# A minibinder against a bacterial MerR family transcriptional regulator

Target sequence: MQEKKSMQPLTIGRLAAAACVNFETVRYYERIGLMPPPARTEGGHRAYEAAHVRRLTFIRRARELGFSIGDIRALLALAEPSHASCAQAQEIAQAHLDDVRAKLADLAKLERILAGTVVRCSGDPAPSCPVLDMLDAGVKLG

Starting binder sequence: ESEEERRERFFEAFWAEIDRLLERGASDREIERFFRRAQREAREQGLDEAAEKLQEMDDDVFR

The two are predicted to dock like this:
Amino acid sequence: MQEKKSMQPLTIGRLAAAACVNFETVRYYERIGLMPPPARTEGGHRAYEAAHVRRLTFIRRARELGFSIGDIRALLALAEPSHASCAQAQEIAQAHLDDVRAKLADLAKLERILAGTVVRCSGDPAPSCPVLDMLDAGVKLG
Amino acid sequence: ESEEERRERFFEAFWAEIDRLLERGASDREIERFFRRAQREAREQGLDEAAEKLQEMDDDVFR
């Protein structure tokens, strides 16, 4: 499929498809000011441009990386040409990286607990099963 | 009232509450909780398609 000329406006459905989000999500983002309102066609329908596709794609990718809506709002503000600040964007990304690292440490702890429990269930003729005992006791991971 | 009309009325109320939350300056966490309540309400009313659409929005925005 050849790319259409850049002057062809997009419907909300085509915008949503291009960025791999539900079109109702686009409406929500417009309501909260994360997406700018589009122009309207003569028929009154939303008309989106390539800039909308790029912005929505940015938002989706940031969501995939786990950034909150609040962080994304700050990142979008910093991405504007007149306000670009690598240092401020780095601070937001660093805070998120620290959070991701903390979550990885939690998952590593969980992995060690499960691995140890599985090893104890080696098929011995024991009166109990360590896996079932762990689930029954309600393991806290911190 | 048809199921479609019930769905439309449900979403009208949903968007009205979103607008109220935004006007009050509600946090993203408060809005996230409302999304989950709205999903439960839709299922309780038998509006499974509405609940599915809300789940997809919740996943996009908060997950």

All structures and binding effects described here are computed, and experiments would be needed to confirm them.

## Contacts around target Arg31, Glu24 and Tyr28

The first design mutates binder aspartate 19 to asparagine. The aspartate lies against target Arg31 and forms a salt bridge with it. The calculation disfavors the mutation, and the starting sequence remains the current lead. No reliable complex is predicted, but since asparagine is similar in size and neutral, the lost charge pairing is the likely cause.

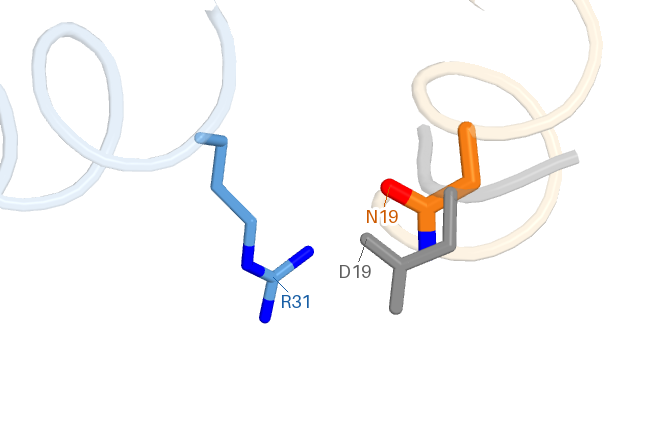
Binder aspartate 19 to asparagine beside target Arg31, with the old side chain in gray, the new one in orange and the target in blue. Throughout, dashed lines are the polar contacts of just the one model drawn; the description keeps to bonds found in a majority of the models.

The next design changes binder methionine 57, which rests against target Glu24, to glutamate. It is far inferior by the score. The binder cannot be placed with confidence, plausibly because the new carboxylate would repel that of target Glu24.

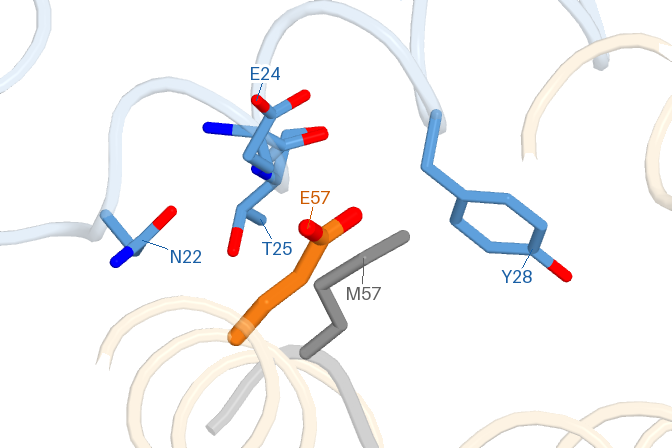
Binder methionine 57 to glutamate, with target Asn22, Glu24, Thr25 and Tyr28.

Mutating binder isoleucine 18 to alanine shortens a side chain that contacts target Tyr28. This is predicted to be harmful. The binding geometry is uncertain, although a methyl group would presumably cover less of the aromatic ring.

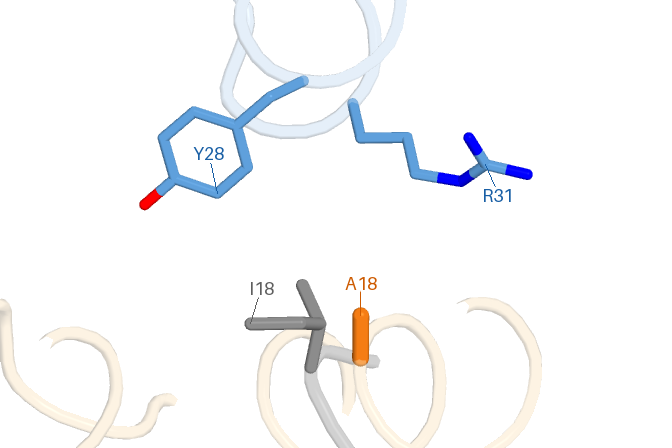
Binder isoleucine 18 to alanine, with target Tyr28 and Arg31.

## Target Asn22 and the periphery

Two mutations in the binder's third helix come together: lysine 53 to asparagine and glutamate 56 to glutamine. The lysine has no persistent target contact, while the glutamate hydrogen bonds to target Asn22. The pair is favored by the calculation, and this design becomes the current lead. Binder Gln56 keeps the hydrogen bond and also packs against target Asn22, which binder Asn53 just brushes. Elsewhere, binder Asp28 loses contact with target Ile69. Neutral amides may fit better around the target asparagine, but neither mutation can be credited alone.

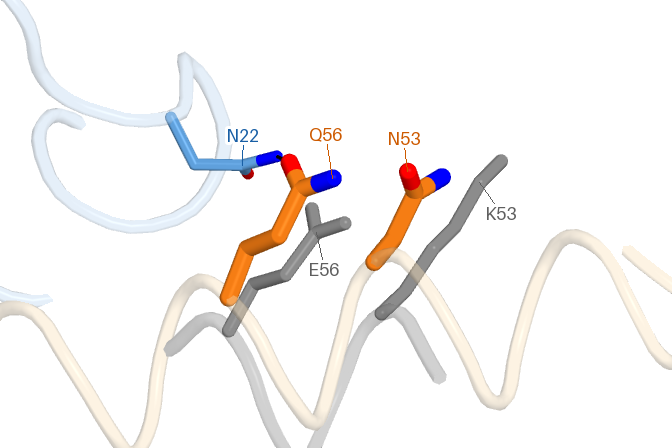
Binder lysine 53 to asparagine and glutamate 56 to glutamine, with target Asn22.

Binder arginine 24, in the first helix and without a lasting target contact, is changed to alanine. The mutation is predicted to be harmless but offers no clear gain, so it is not carried forward. The alanine likewise has no steady partner, suggesting that this position matters little to the interface.

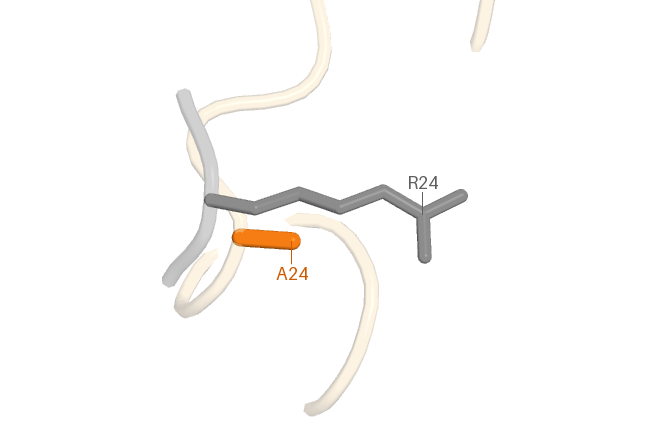
Binder arginine 24 to alanine, with no target residue near enough to be drawn.

In the same helix, binder phenylalanine 11, which grazes target Glu24, is mutated to methionine. The design is superior by the score and takes over as the current lead. Methionine touches target Glu24 just as lightly, while binder Asn53 gains a hydrogen bond to target Asn22. The local contacts do not explain the improvement, which may be indirect.

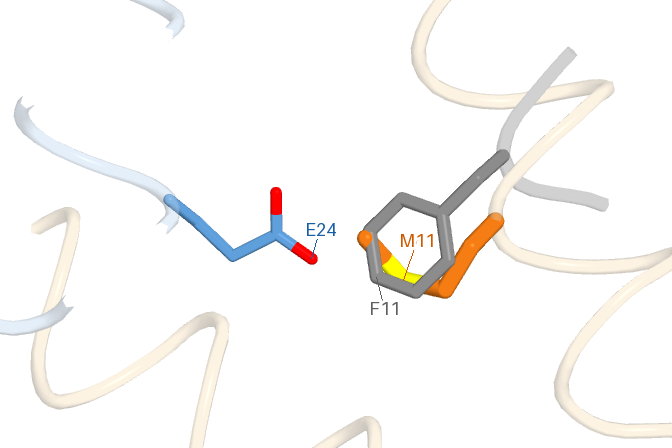
Binder phenylalanine 11 to methionine, with target Glu24.

## The target surface from Glu24 to Arg31

Mutation of binder tryptophan 15 to aspartate replaces a first-helix residue that hydrogen bonds to target Glu24 and lies across target Glu24, Arg27, Tyr28 and Arg31. The calculation strongly disfavors it. Aspartate forms salt bridges with target Arg27 and Arg31 but packs only against the latter. These charge pairs apparently cannot replace the indole's broad surface and hydrogen bond.

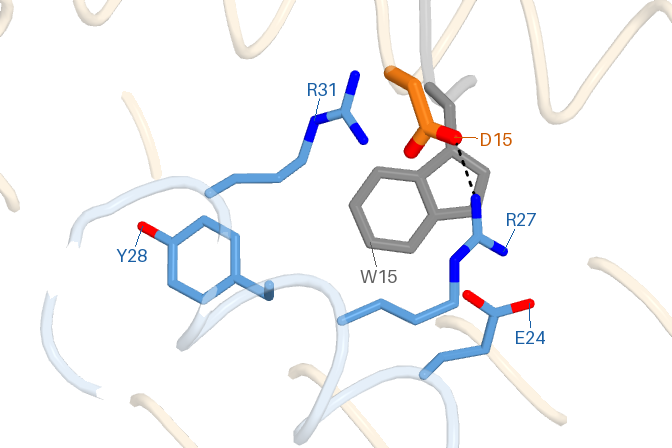
Binder tryptophan 15 to aspartate, with target Glu24, Arg27, Tyr28 and Arg31.

Another design changes binder tryptophan 15 to methionine, offering the same patch a flexible, nonpolar chain. By the score, it is inferior to the current lead. Methionine still lies against target Arg27 and Arg31 but misses Glu24 and Tyr28. This partial coverage may explain why it costs less than aspartate.

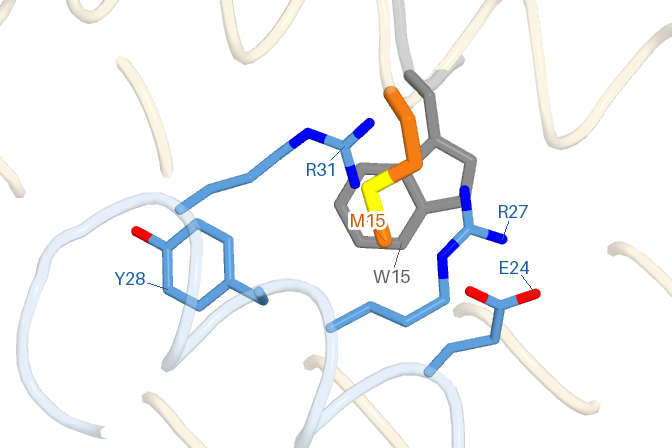
Binder tryptophan 15 to methionine, with target Glu24, Arg27, Tyr28 and Arg31.

## The target loop at Val21 and Asn22 and its adjoining helix

Binder methionine 57 to asparagine is combined with aspartate 60 to leucine, both in the third helix. In the current lead, the methionine contacts target Glu24 and Tyr28. The aspartate sits against target Val21 and Thr25 and hydrogen bonds to the target's Asn22 backbone, to Thr25 and, through its own backbone, to Tyr29. The combination is predicted to be very harmful. The binder shifts, leaving its Leu60 against target Glu64 and its Asn57 in faint contact with target Cys20, Asn22 and Arg60. Some packing is gained elsewhere, but binder Asn53 and Gln56 lose their hydrogen bonds to target Asn22. The aspartate may help fix the binder's position, though this design does not separate the two mutations.

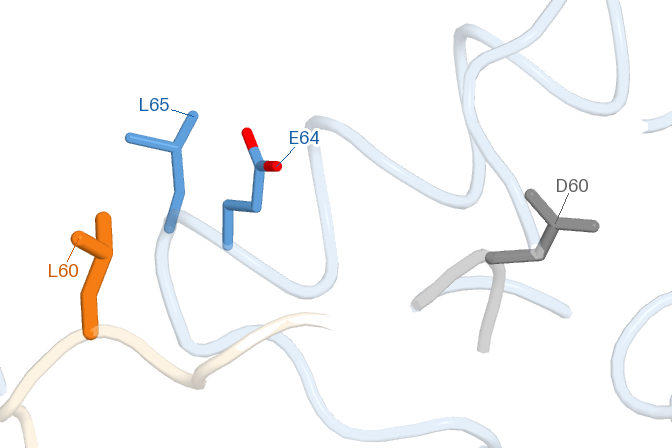
Binder aspartate 60 to leucine, with target Glu64 and Leu65 and the old binder superimposed on the new pose.

The following design pairs binder asparagine 53 to leucine with aspartate 60 to glycine. The asparagine hydrogen bonds to target Asn22, and the aspartate engages the loop and Thr25 as above. This pair is heavily disfavored by the calculation. Binder Leu53 contacts target Glu24, while Gly60 makes only backbone hydrogen bonds, to target Tyr29 and Arg63. Binder Gln56 and Met57 stop packing against target Asn22 and Tyr28, respectively. Lost polar contacts probably contribute, and glycine may also loosen the helix.

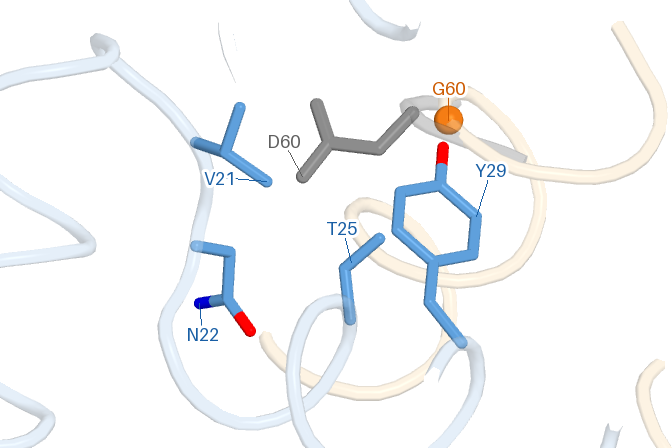
Binder aspartate 60 to glycine, with target Val21, Asn22, Thr25 and Tyr29.

In the second helix, binder phenylalanine 35, which leans on target Tyr28, is enlarged to tryptophan. The prediction is that this is harmful. Tryptophan keeps the contact, but binder Met57 leaves target Tyr28 and meets Asn22, suggesting that the larger ring disturbs the packing around the tyrosine.

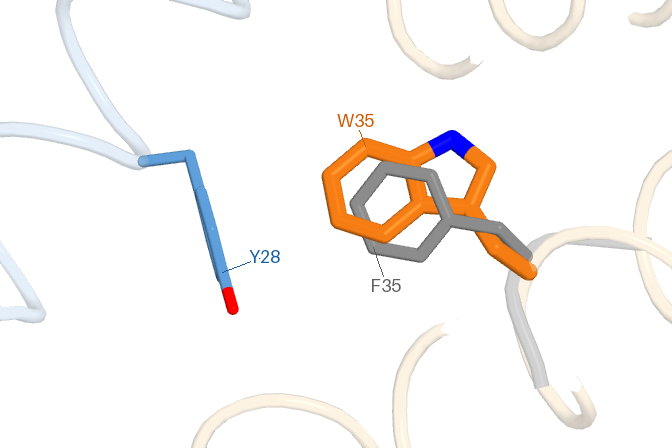
Binder phenylalanine 35 to tryptophan, with target Tyr28.

Binder aspartate 60 to serine is a single mutation of the residue facing target Val21, Asn22 and Thr25. The result is inferior by the score. Serine makes only a backbone hydrogen bond to target Arg63, and binder Phe62 loses its own bond to that residue. Packing of binder Gln56 on target Asn22 and of binder Met57 on target Tyr28 also disappears. A short, neutral hydroxyl side chain seems unable to stand in for the carboxylate.

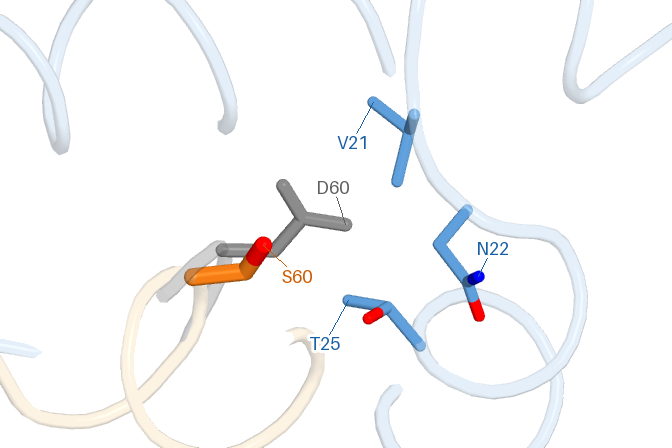
Binder aspartate 60 to serine, with target Val21, Asn22 and Thr25.

## Target Arg27, Arg31 and their surroundings

Binder tryptophan 15 to valine puts a small, branched residue where the indole spans target Glu24, Arg27, Tyr28 and Arg31. It is predicted to be severely harmful. Valine reaches only target Arg31, and binder Ile31 loses contact with target Tyr28. Nonpolar character without sufficient reach appears inadequate here.

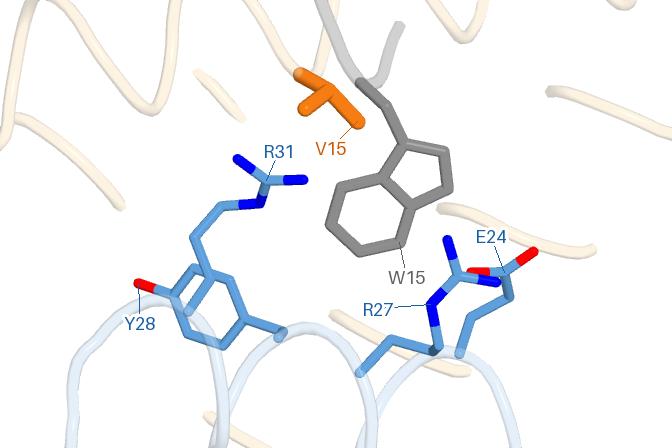
Binder tryptophan 15 to valine, with target Glu24, Arg27, Tyr28 and Arg31.

Binder tryptophan 15 to glutamate is then combined with glutamine 56 to leucine, replacing the same indole and an amide that packs against and hydrogen bonds to target Asn22. The score marks this design as far inferior. Glutamate forms salt bridges with target Arg27 and Arg31 but packs only against Arg31. Leucine still touches target Asn22, but binder positions 53 and 56 no longer hydrogen bond to it, and binder Ile31 parts from target Tyr28. The pattern recalls aspartate at binder position 15, although either mutation may contribute.

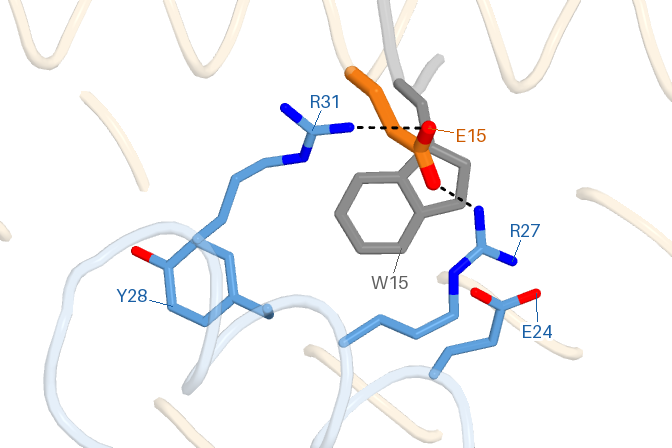
Binder tryptophan 15 to glutamate, with target Glu24, Arg27, Tyr28 and Arg31.

## Packing near target Thr25, Tyr28 and Tyr29

Binder aspartate 60 to glutamine and valine 61 to phenylalanine are introduced together. The aspartate holds the target loop and Thr25, while the valine is modelled against target Tyr28, Tyr29 and Ile69, with a backbone hydrogen bond to target Arg63. The design is strongly disfavored by the calculation. No dependable arrangement emerges, so disrupted hydrogen bonding and crowding remain only possible explanations.

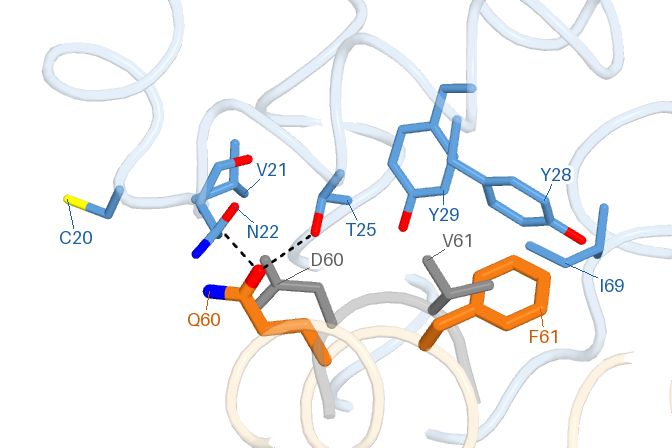
Binder aspartate 60 to glutamine and valine 61 to phenylalanine, with target residues including Asn22, Thr25, Tyr28, Tyr29 and Ile69.

Binder methionine 57, in contact with target Glu24 and Tyr28, is shortened to alanine. The mutation is predicted to be helpful and joins the current lead. Alanine touches only target Glu24, but binder Phe62 now meets target Tyr28, and binder Asn53 settles against target Asn22 and Phe23. A small, helix-favoring residue may let its neighbors approach more closely, without the repulsion expected from glutamate.

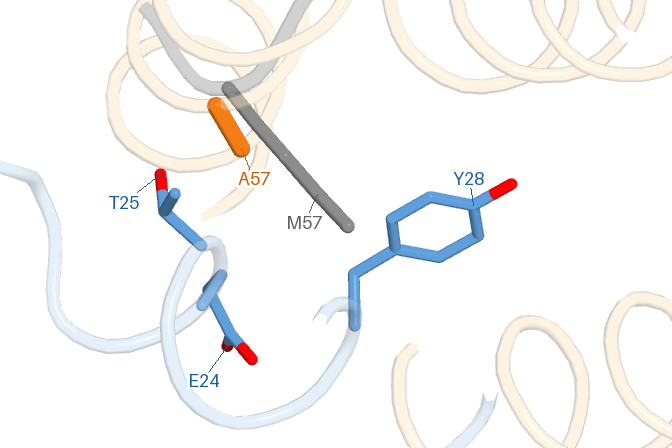
Binder methionine 57 to alanine, with target Glu24, Thr25 and Tyr28.

Binder isoleucine 31 to phenylalanine, in the second helix, is paired with valine 61 to leucine. Both original residues contact target Tyr28, and the valine also touches target Tyr29 and bonds through its backbone to target Arg63. The calculation disfavors this design. The new residues retain those contacts and the leucine adds target Thr25, but binder Ile18, Leu22 and Asn53 lose their packing against target Tyr28, Ile32 and Asn22, respectively. Extra bulk at either position may hold other parts of the binder away.

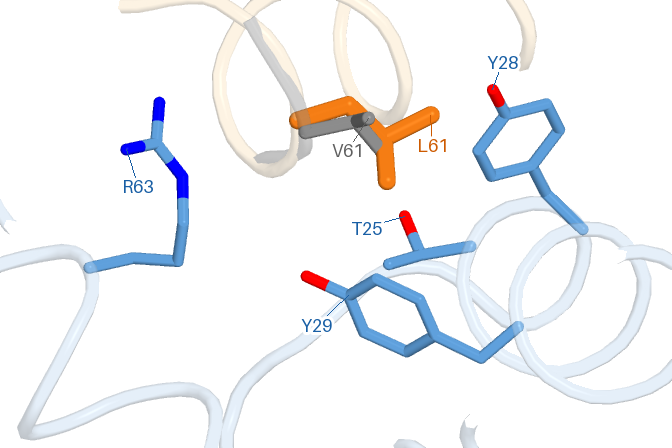
Binder valine 61 to leucine, with target Thr25, Tyr28, Tyr29 and Arg63.

## The whole interface

The best design carries phenylalanine 11 to methionine, lysine 53 to asparagine, glutamate 56 to glutamine and methionine 57 to alanine. It is far superior to the start by the score, and its interface is predicted with confidence.

Final binder sequence: ESEEERRERFMEAFWAEIDRLLERGASDREIERFFRRAQREAREQGLDEAAENLQQADDDVFR

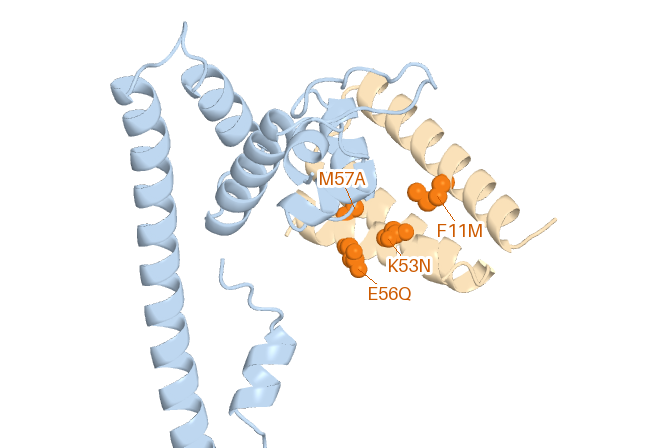
The final complex, with the target in pale blue, the binder in pale orange and the side chains that differ from the start as orange spheres.

The predictions favor a binder that covers target Glu24, Arg27, Tyr28 and Arg31 with a large aromatic residue, Trp15, and surrounds target Tyr28 with the nonpolar Ile18, Ile31, Phe35, Val61 and Phe62. Binder Asp19 supplies a negative charge for target Arg31, with binder Leu22 packed alongside. At the target loop, the preference is for hydrogen bonding, with binder Asp60 engaging target Thr25 and the Asn22 backbone, and neutral amides at binder positions 53 and 56 facing target Asn22. Alanine is preferred at binder position 57 and, for less clear reasons, methionine at 11.

The calculations argue against replacing binder Trp15 or Asp60, neutralizing Asp19, trimming Ile18 or placing an acid at position 57. They also disfavor the bulkier residues tried around target Tyr28, where a close fit appears to matter more than added size.